# Nanobody variants against a CwlJ-like cell wall hydrolase

The surface covered by the binder consists of short helical stretches and their adjoining loops, together with the target's N-terminal end. The target is a spore germination cell wall hydrolase CwlJ-like protein from Betaproteobacteria, possibly a single domain of it, and the binder is a nanobody. All structures and effects on binding are computed, and none has been measured.

Target sequence: MPPTKQADVLARTIWGEAGGEAEPEAAMRAVACVVLNRVKRQTYWGKTIAEVCRKPYQFSCWNSGSTRLPAMRAADARTPNFTLACQIAQLAVQDQLPDSTQAATHFYAPKLVAPPRWAQGRASCARIGGHLFFNNIP

Starting nanobody: QVQLVESGGGLVQPGGSLRLSCAASGFDFSESGMNWYRQVPGQGLEWVTSILGGGTATYADSVKGRFTVSRDNPKSTVSLQMNSLKPEDTGVYYCMARSYLDGPTRHWGQGTQVTVSS

Co-folded model of the target and the binder:
Amino acid sequence: MPPTKQADVLARTIWGEAGGEAEPEAAMRAVACVVLNRVKRQTYWGKTIAEVCRKPYQFSCWNSGSTRLPAMRAADARTPNFTLACQIAQLAVQDQLPDSTQAATHFYAPKLVAPPRWAQGRASCARIGGHLFFNNIP
Amino acid sequence: QVQLVESGGGLVQPGGSLRLSCAASGFDFSESGMNWYRQVPGQGLEWVTSILGGGTATYADSVKGRFTVSRDNPKSTVSLQMNSLKPEDTGVYYCMARSYLDGPTRHWGQGTQVTVSS
């Protein structure tokens, strides 16, 4: 099955956000879950996988100044962890990706950034890879 | 209009076999994962098995080795072969489809009754 546009966008998004983690499979699966959880809500985040992934300023790997963006666009079967990202995206598109995040819609990497304003005073619902996940953000 | 119609349920003795079928229409079947769930008396809705568009299948631990899911993409059908049936397999069996290519909604059939009893 060739990748669809939405599966391809999802694969590049999760690879760009988490493909370089020490535990990339769990981290990329968790980011994919956040994308799907946002799609399920059918809100201003977007109505489709591609819309959610490409929503400006939602996934920093897509930002015009991102150092990941050239590598994301060039990624293919020889790129480390990209085949795994594609496999995860196919599971997600076909609704076969179990939710490891307890319906999280937000995450951040606490070793890389101070807690965002939306996270302050709130408990995370999961820690997966280098990320904290939150299912309690309005 | 998405439609899923299950068939093949019935009464069978313990240790027996039954083959369920789900006929699908109104969506891109070959690009969609298909699922079987069951409603067991006294228990909630329980996932049984899933099959990707390409045929790779996964199973709940309680049915592994006894149940086999398959699909016929040209005919838009998914089948569930149930062997070595036990009384605890009694329930209403539903097929379910969702593909995020088609939208976020889960589509369910009306179900088919399976009864395993002496």
């Amino acid at each position: 099955m060739p990748p669809t546009k939405q599966a391809d966008v999802l694969a590049r998004t999760i690879w760009g956000e988490a493909g370089g983690e020490a535990e990339p499979e769990a981290a990329m699966r968790a980011v994919a879950c956040v994308v799907l959880n946002r799609v399920k809500r059918q809100t201003y985040w977007g109505k489709t996988i591609a819309e959610v992934c490409r929503k400006p300023y939602q996934f920093s790997c897509w930002n015009s100044g991102s150092t990941r963006l050239p590598a994301m666009r060039a990624a293919d079967a020889r790129t480390p962890n990209f085949t795994l990202a594609c496999q995860i995206a196919q599971l997600a598109v076909q609704d076969q990706l179990p939710d490891s995040t307890q319906a999280a819609t937000h995450f951040y990497a606490p070793k890389l950034v101070a807690p965002p304003r939306w996270a302050q005073g709130r408990a995370s619902c999961a820690r997966i890879g280098g990320h904290l996940f939150f299912n309690n953000i309005p | 209009q998405v439609q899923l119609v299950e068939s093949g349920g019935g009464l069978v003795q313990p240790g027996g076999s039954l083959r369920l079928s789900c006929a699908a229409s109104g969506f891109d079947f070959s690009e969609s994962g298909m699922n079987w769930y069951r409603q067991v008396p006294g228990q909630g809705l329980e996932w049984v098995t899933s099959i990707l568009g390409g045929g790779t299948a996964t199973y709940a631990d309680s049915v592994k080795g006894r149940f086999t899911v398959s699909r016929d993409n040209p005919k838009s059908t998914v089948s569930l072969q149930m062997n070595s049936l036990k009384p605890e397999d009694t329930g209403v069996y539903y097929c379910m489809a969702r593909s995020y290519l088609d939208g976020p909604t889960r589509h369910w059939g009306q179900g088919t009754q399976v009864t395993v009893s002496s």

Residues are numbered sequentially along each chain, not by an antibody scheme. Each variant is built on and compared with the current lead, the best design up to that point. The first lead is the starting nanobody, which has no reliable modeled placement on the target.

## The CDR2 side of the interface

The first variant has phenylalanine in place of Glu31 in CDR1, asparagine in place of Leu52 in CDR2 and glycine in place of Arg98 in CDR3, and it comes out behind in the prediction. Neither it nor the starting design docks convincingly, so contacts cannot explain the difference.

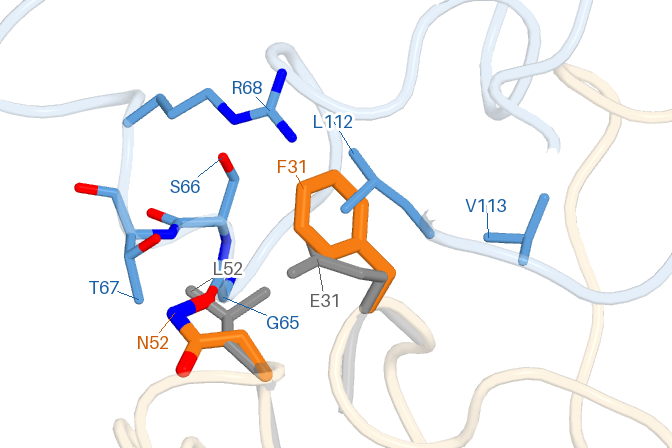
Asparagine in place of Leu52 and phenylalanine in place of Glu31, with the old binder laid onto the new pose near target residues 65–68, Leu112 and Val113; old side chains are gray, new ones orange and target residues blue. Dashes in these pictures mark polar contacts in a single prediction; a bond that most other predictions lack is treated as absent in the text.

With methionine in place of Leu52 as its only edit, the nanobody is expected to be a much stronger binder. A defined pose emerges, with Met52 lying against the target's helical Gln90, Leu91 and Gln94. Methionine is hydrophobic like leucine but unbranched and more flexible, which may let it settle over Leu91 and the aliphatic parts of the glutamines. This variant becomes the current lead.

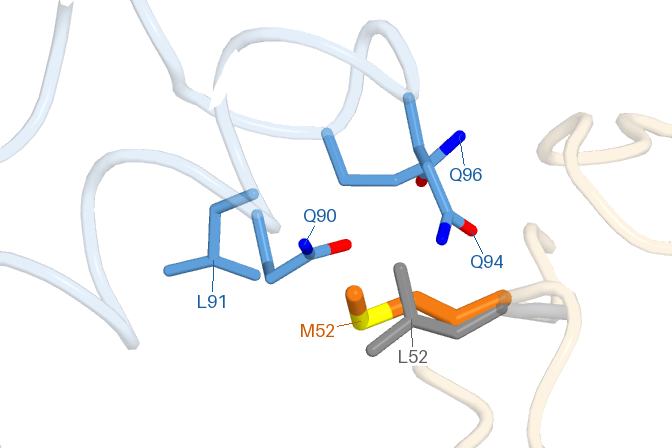
Methionine in place of Leu52, with target Gln90, Leu91, Gln94 and Gln96.

## CDR3 and the surface from Lys40 to Asp95

Glutamate in place of Arg98, together with proline in place of Leu101, is predicted to impair binding severely. In the current lead, Arg98 forms a salt bridge with target Asp95, though it also lies near the like-charged Lys40, and Leu101 rests on target Pro3 and Val93. The variant has no dependable pose. Glutamate could repel Asp95 and proline could distort the loop, but their effects cannot be separated.

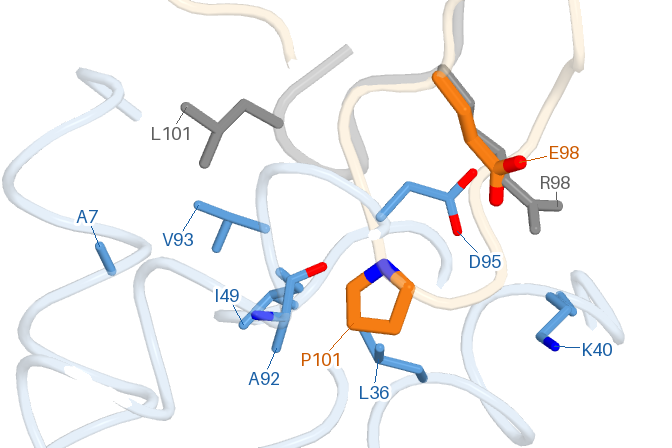
Proline in place of Leu101 and glutamate in place of Arg98, overlaid on the earlier pose near target Lys40, Val93 and Asp95.

The next variant carries serine in place of Gly53 and asparagine in place of both Arg98 and Tyr100. It comes out far behind in the prediction, and its placement is uncertain. In the current lead, the backbone of Gly53 in CDR2 hydrogen-bonds to target Gln94. Tyr100 nestles among target Leu36, Lys40, Ile49, Val93 and Asp95 and makes a backbone-to-backbone hydrogen bond with Val93. A small, polar asparagine probably cannot replace that ring, although the other edits may share the blame.

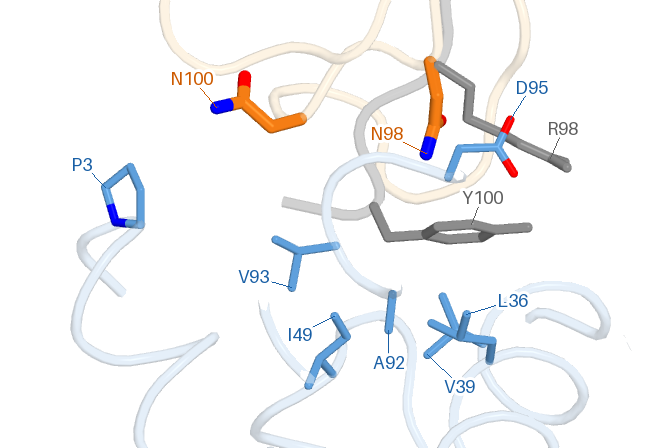
Asparagine in place of Tyr100 and Arg98, overlaid on the earlier pose near target Leu36, Ile49, Val93 and Asp95.

On its own, glycine in place of Arg98 is expected to hurt greatly. The salt bridge to target Asp95 is no longer possible, and the model stops settling on a pose. In this sequence context, the loop seems to need either the arginine's contacts or the backbone restraint that a side chain provides.

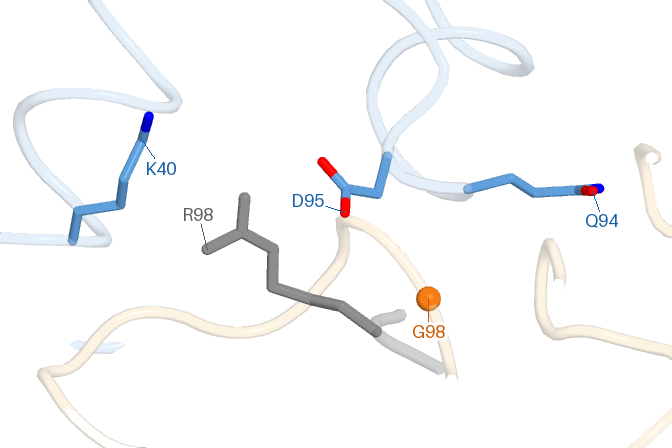
Glycine in place of Arg98, overlaid on the earlier pose near target Lys40, Gln94 and Asp95.

Further along CDR3, glycine in place of Pro104 is predicted to be strongly deleterious. The proline sits against target Lys40 and Gln42, whereas the variant cannot be positioned reliably. Glycine removes both a packing surface and a ring that restricts the backbone, and either loss could matter.

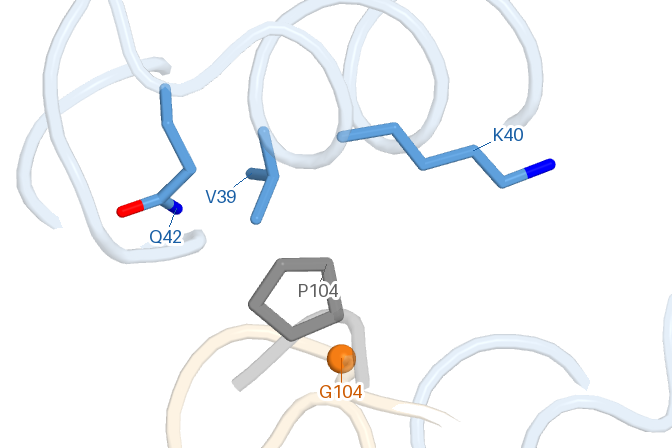
Glycine in place of Pro104, with target Val39, Lys40 and Gln42.

Histidine in place of Asp102 is predicted to be neutral. Neither side chain keeps a consistent contact with the target, which probably explains why the negative charge is dispensable. The current lead retains aspartate.

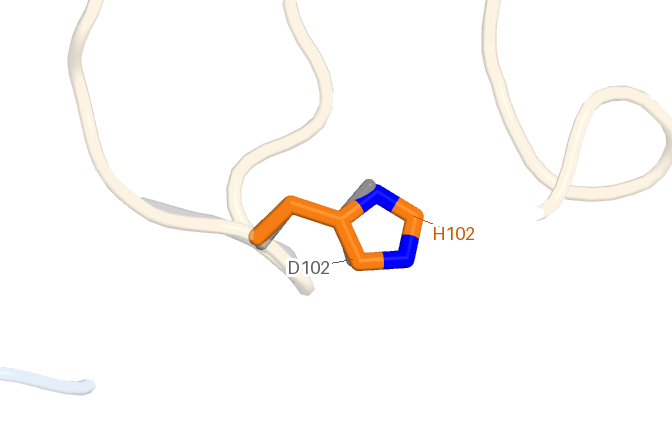
Histidine in place of Asp102, with no target residue close enough to be drawn.

A variant with glutamate in place of Pro104 is expected to be a much weaker binder. Although an acid might seem suited to the nearby target Lys40, no trustworthy pose replaces the one in which proline meets Lys40 and Gln42. Taken with the glycine result, this suggests that proline's shape or rigidity is what counts.

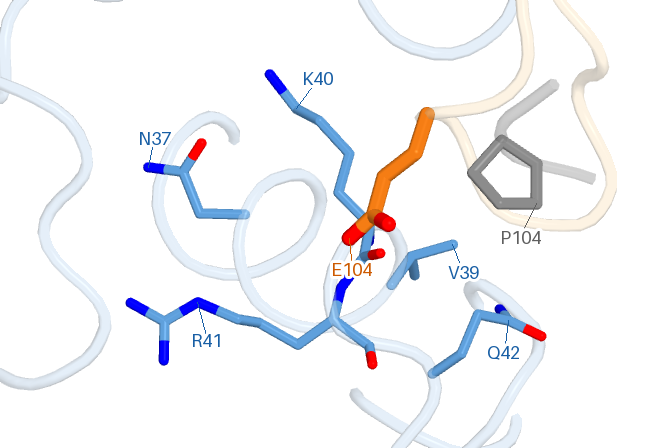
Glutamate in place of Pro104, overlaid on the earlier pose near target Val39, Lys40, Arg41 and Gln42.

Combining aspartate in place of Ser99 with tyrosine in place of Leu101 is expected to hurt substantially. Ser99 only grazes target Val93 in the current lead, while Leu101 lies against Pro3 and Val93. The variant's docking is unresolved, perhaps because of a charge beside the valine, a ring too large for the leucine's space, or both.

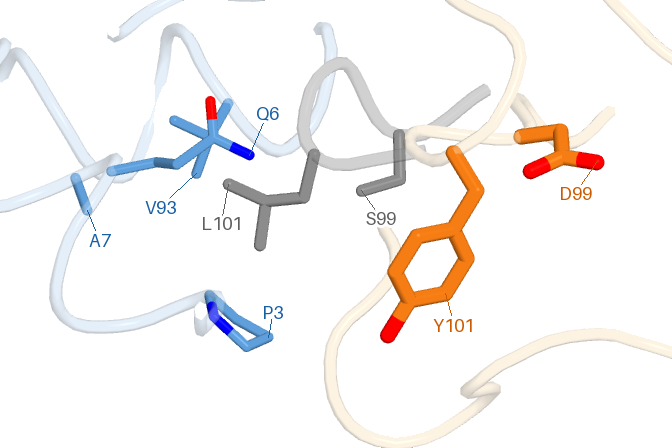
Tyrosine in place of Leu101 and aspartate in place of Ser99, overlaid on the earlier pose near target Pro3, Gln6, Ala7 and Val93.

When arginine in place of Gly33 accompanies tyrosine in place of Leu101, the variant comes out far behind in the prediction. Again no clear pose is found. Gly33 in CDR1 brushes target Gln94 and Gln96, where a long side chain may lack room. The tyrosine shared with the previous variant is also suspect, but is never tested alone.

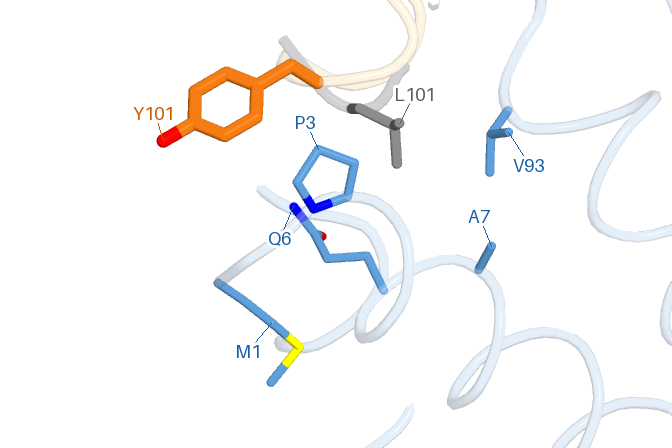
Tyrosine in place of Leu101, overlaid on the earlier pose near target Met1, Pro3, Gln6, Ala7 and Val93.

## The loop at target Asp95 and Gln96

Lysine in place of Asn35, with asparagine in place of Ser99, is predicted to improve binding greatly. Asn35, on the CDR1 side, hydrogen-bonds to target Gln96. The longer, positive lysine instead reaches Asp95, lying against it, forming a salt bridge and hydrogen-bonding to its backbone. Asn99 skims target Val93 just as serine does. The charge pair is a plausible source of the gain, but neither edit is isolated. Both pass into the current lead.

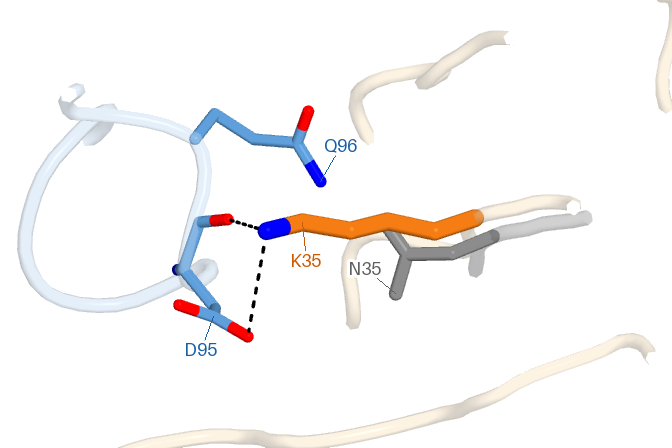
Lysine in place of Asn35, with target Asp95 and Gln96.

A variant with tyrosine in place of Ser50, lysine in place of Arg98 and phenylalanine in place of Leu101 is expected to be a far weaker binder. In the current lead, Ser50 in CDR2 hydrogen-bonds to target Gln96, Arg98 pairs with Asp95, and Leu101 covers Pro3 and Val93. The variant lacks a credible pose even though lysine preserves the charge. The two new rings may crowd the interface, but no single cause can be assigned.

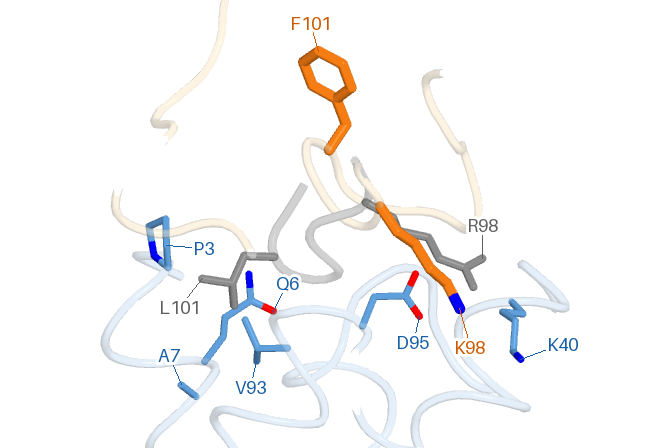
Phenylalanine in place of Leu101 and lysine in place of Arg98, overlaid on the earlier pose near target Pro3, Lys40, Val93 and Asp95.

Asparagine in place of Lys35, glycine in place of Arg98 and histidine in place of Asp102 are together predicted to be beneficial. Both residues give up their salt bridges to target Asp95 at positions 35 and 98, but the positive charge near target Lys40 goes too. Asn35 recovers its hydrogen bond to Gln96, Gly98 lightly touches Gln94 and Asp95, and His102 grazes Thr48. Elsewhere, Gly33 gains a backbone-to-backbone hydrogen bond with target Gln94 and Tyr100 picks up packing against Val39 and Ile49, while Leu101 loses Pro3 and Pro104 loses Lys40.

The binder appears to reseat slightly, trading charge pairs for hydrogen bonds and packing. This design differs from the earlier, poorly ranked Gly98 single variant only by Asn99 and His102, so the effect of glycine seems to depend on one or both of those neighbors. All three edits are carried into the current lead.

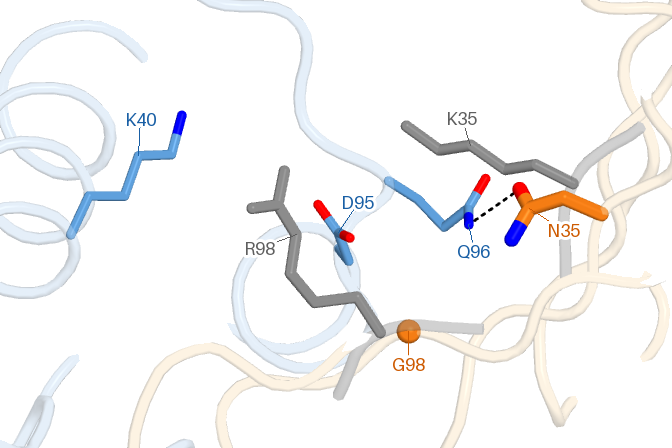
Glycine in place of Arg98 and asparagine in place of Lys35, with target Lys40, Asp95 and Gln96.

## The contacts around target Val93

Arginine in place of Tyr100 is predicted to be highly deleterious. The tyrosine lies among target Leu36, Val39, Lys40, Ile49, Val93 and Asp95, and without it the pose becomes unreliable. This largely hydrophobic site probably suits an aromatic ring better than a flexible, charged chain, despite the nearby Asp95. The earlier variant containing Asn100 is consistent with that reading.

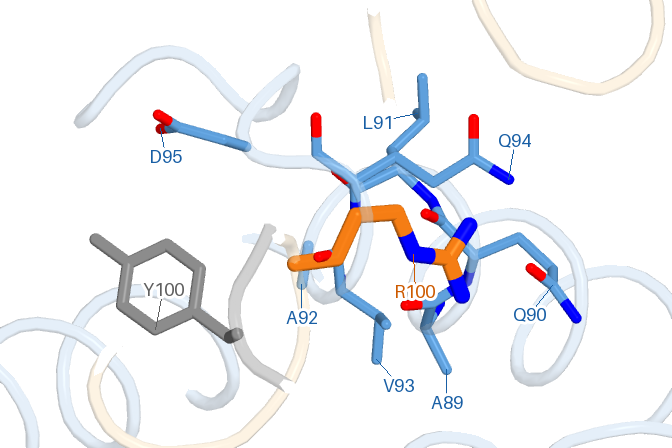
Arginine in place of Tyr100, overlaid on the earlier pose near target residues Ala89 to Asp95.

Pairing histidine in place of Ser50 with phenylalanine in place of Leu101 is predicted to impair binding sharply. In the current lead, Ser50 hydrogen-bonds to target Gln96 and Leu101 rests on Thr4 and Val93, while the variant has no well-defined placement. Added bulk is again a possible cause at either position.

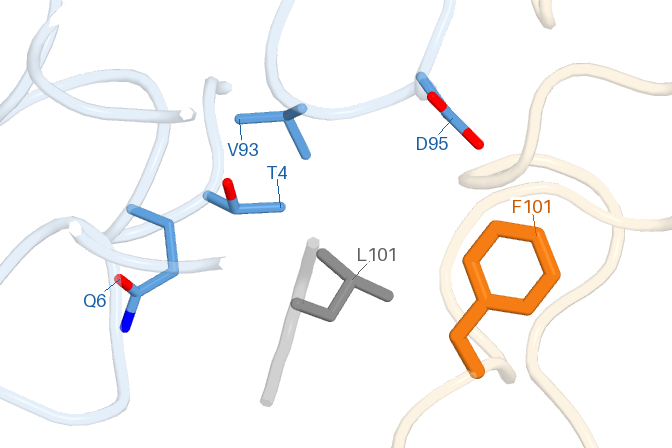
Phenylalanine in place of Leu101, overlaid on the earlier pose near target Thr4, Gln6, Val93 and Asp95.

Leucine in place of Gly98 is expected to hurt considerably. Glycine makes only glancing contact with target Gln94 and Asp95, and the leucine variant fails to dock convincingly. Size alone is an unlikely explanation, since arginine fits in earlier leads. Leucine may instead put a branched, nonpolar group beside Asp95 with no compensating salt bridge, or disfavor the loop's present shape.

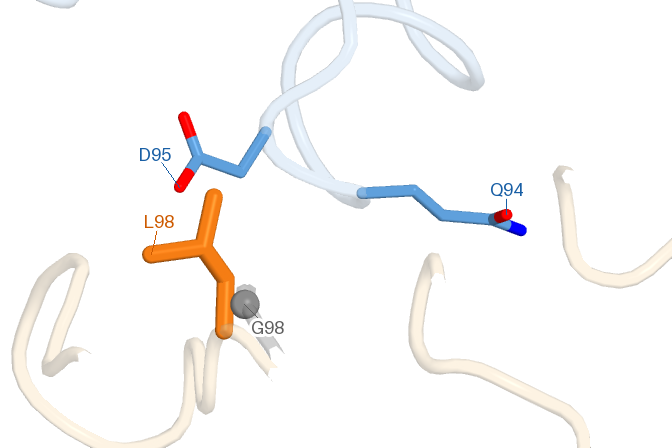
Leucine in place of Gly98, overlaid on the earlier pose near target Gln94 and Asp95.

## The interface as a whole

The best design differs from the start by methionine in place of Leu52, glycine in place of Arg98, asparagine in place of Ser99 and histidine in place of Asp102. It is expected to be a much stronger binder than the starting nanobody, and its interface is modeled with confidence.

Final nanobody: QVQLVESGGGLVQPGGSLRLSCAASGFDFSESGMNWYRQVPGQGLEWVTSIMGGGTATYADSVKGRFTVSRDNPKSTVSLQMNSLKPEDTGVYYCMAGNYLHGPTRHWGQGTQVTVSS

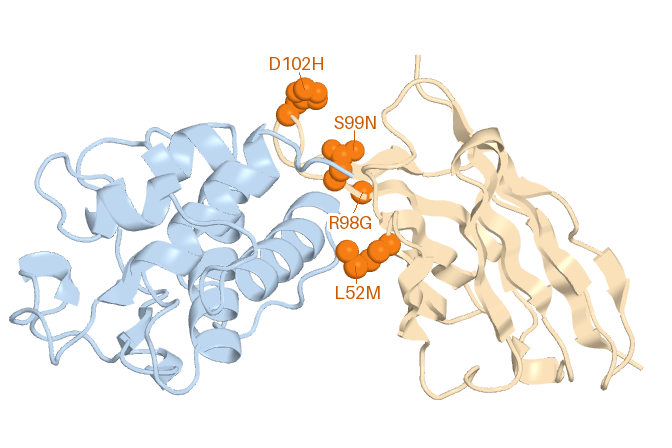
The whole final complex, with the target pale blue, the binder pale orange and the side chains that differ from the start as orange spheres.

The predictions favor a binder that surrounds target residues 90–96 with nonpolar packing and hydrogen bonds. Single edits most clearly support three binder positions: a flexible, hydrophobic methionine at 52 against target Gln90, Leu91, Gln94 and Gln96; an aromatic tyrosine at 100 in the site lined by Leu36, Val39, Ile49 and Val93; and a rigid proline at 104 beside Val39 and Gln42.

Around these, the modeled interface uses the backbones of the binder's Gly33 and Gly53 to hydrogen-bond with target Gln94, and the small polar Asn35 and Ser50 to hydrogen-bond with Gln96. The binder's Glu31 lies against target Thr4, Leu101 covers Thr4 and Val93, and Arg106 supplies a salt bridge to Asp95, so additional positive charges there appear optional.

The predictions disfavor arginine at binder position 100, glycine or glutamate at 104, and leucine at 98, where glycine is favored only in the context of Asn99 and His102. They also argue against rings at 50 and 101 and added side chains at 33 and 53, though less firmly, because those edits always come with others.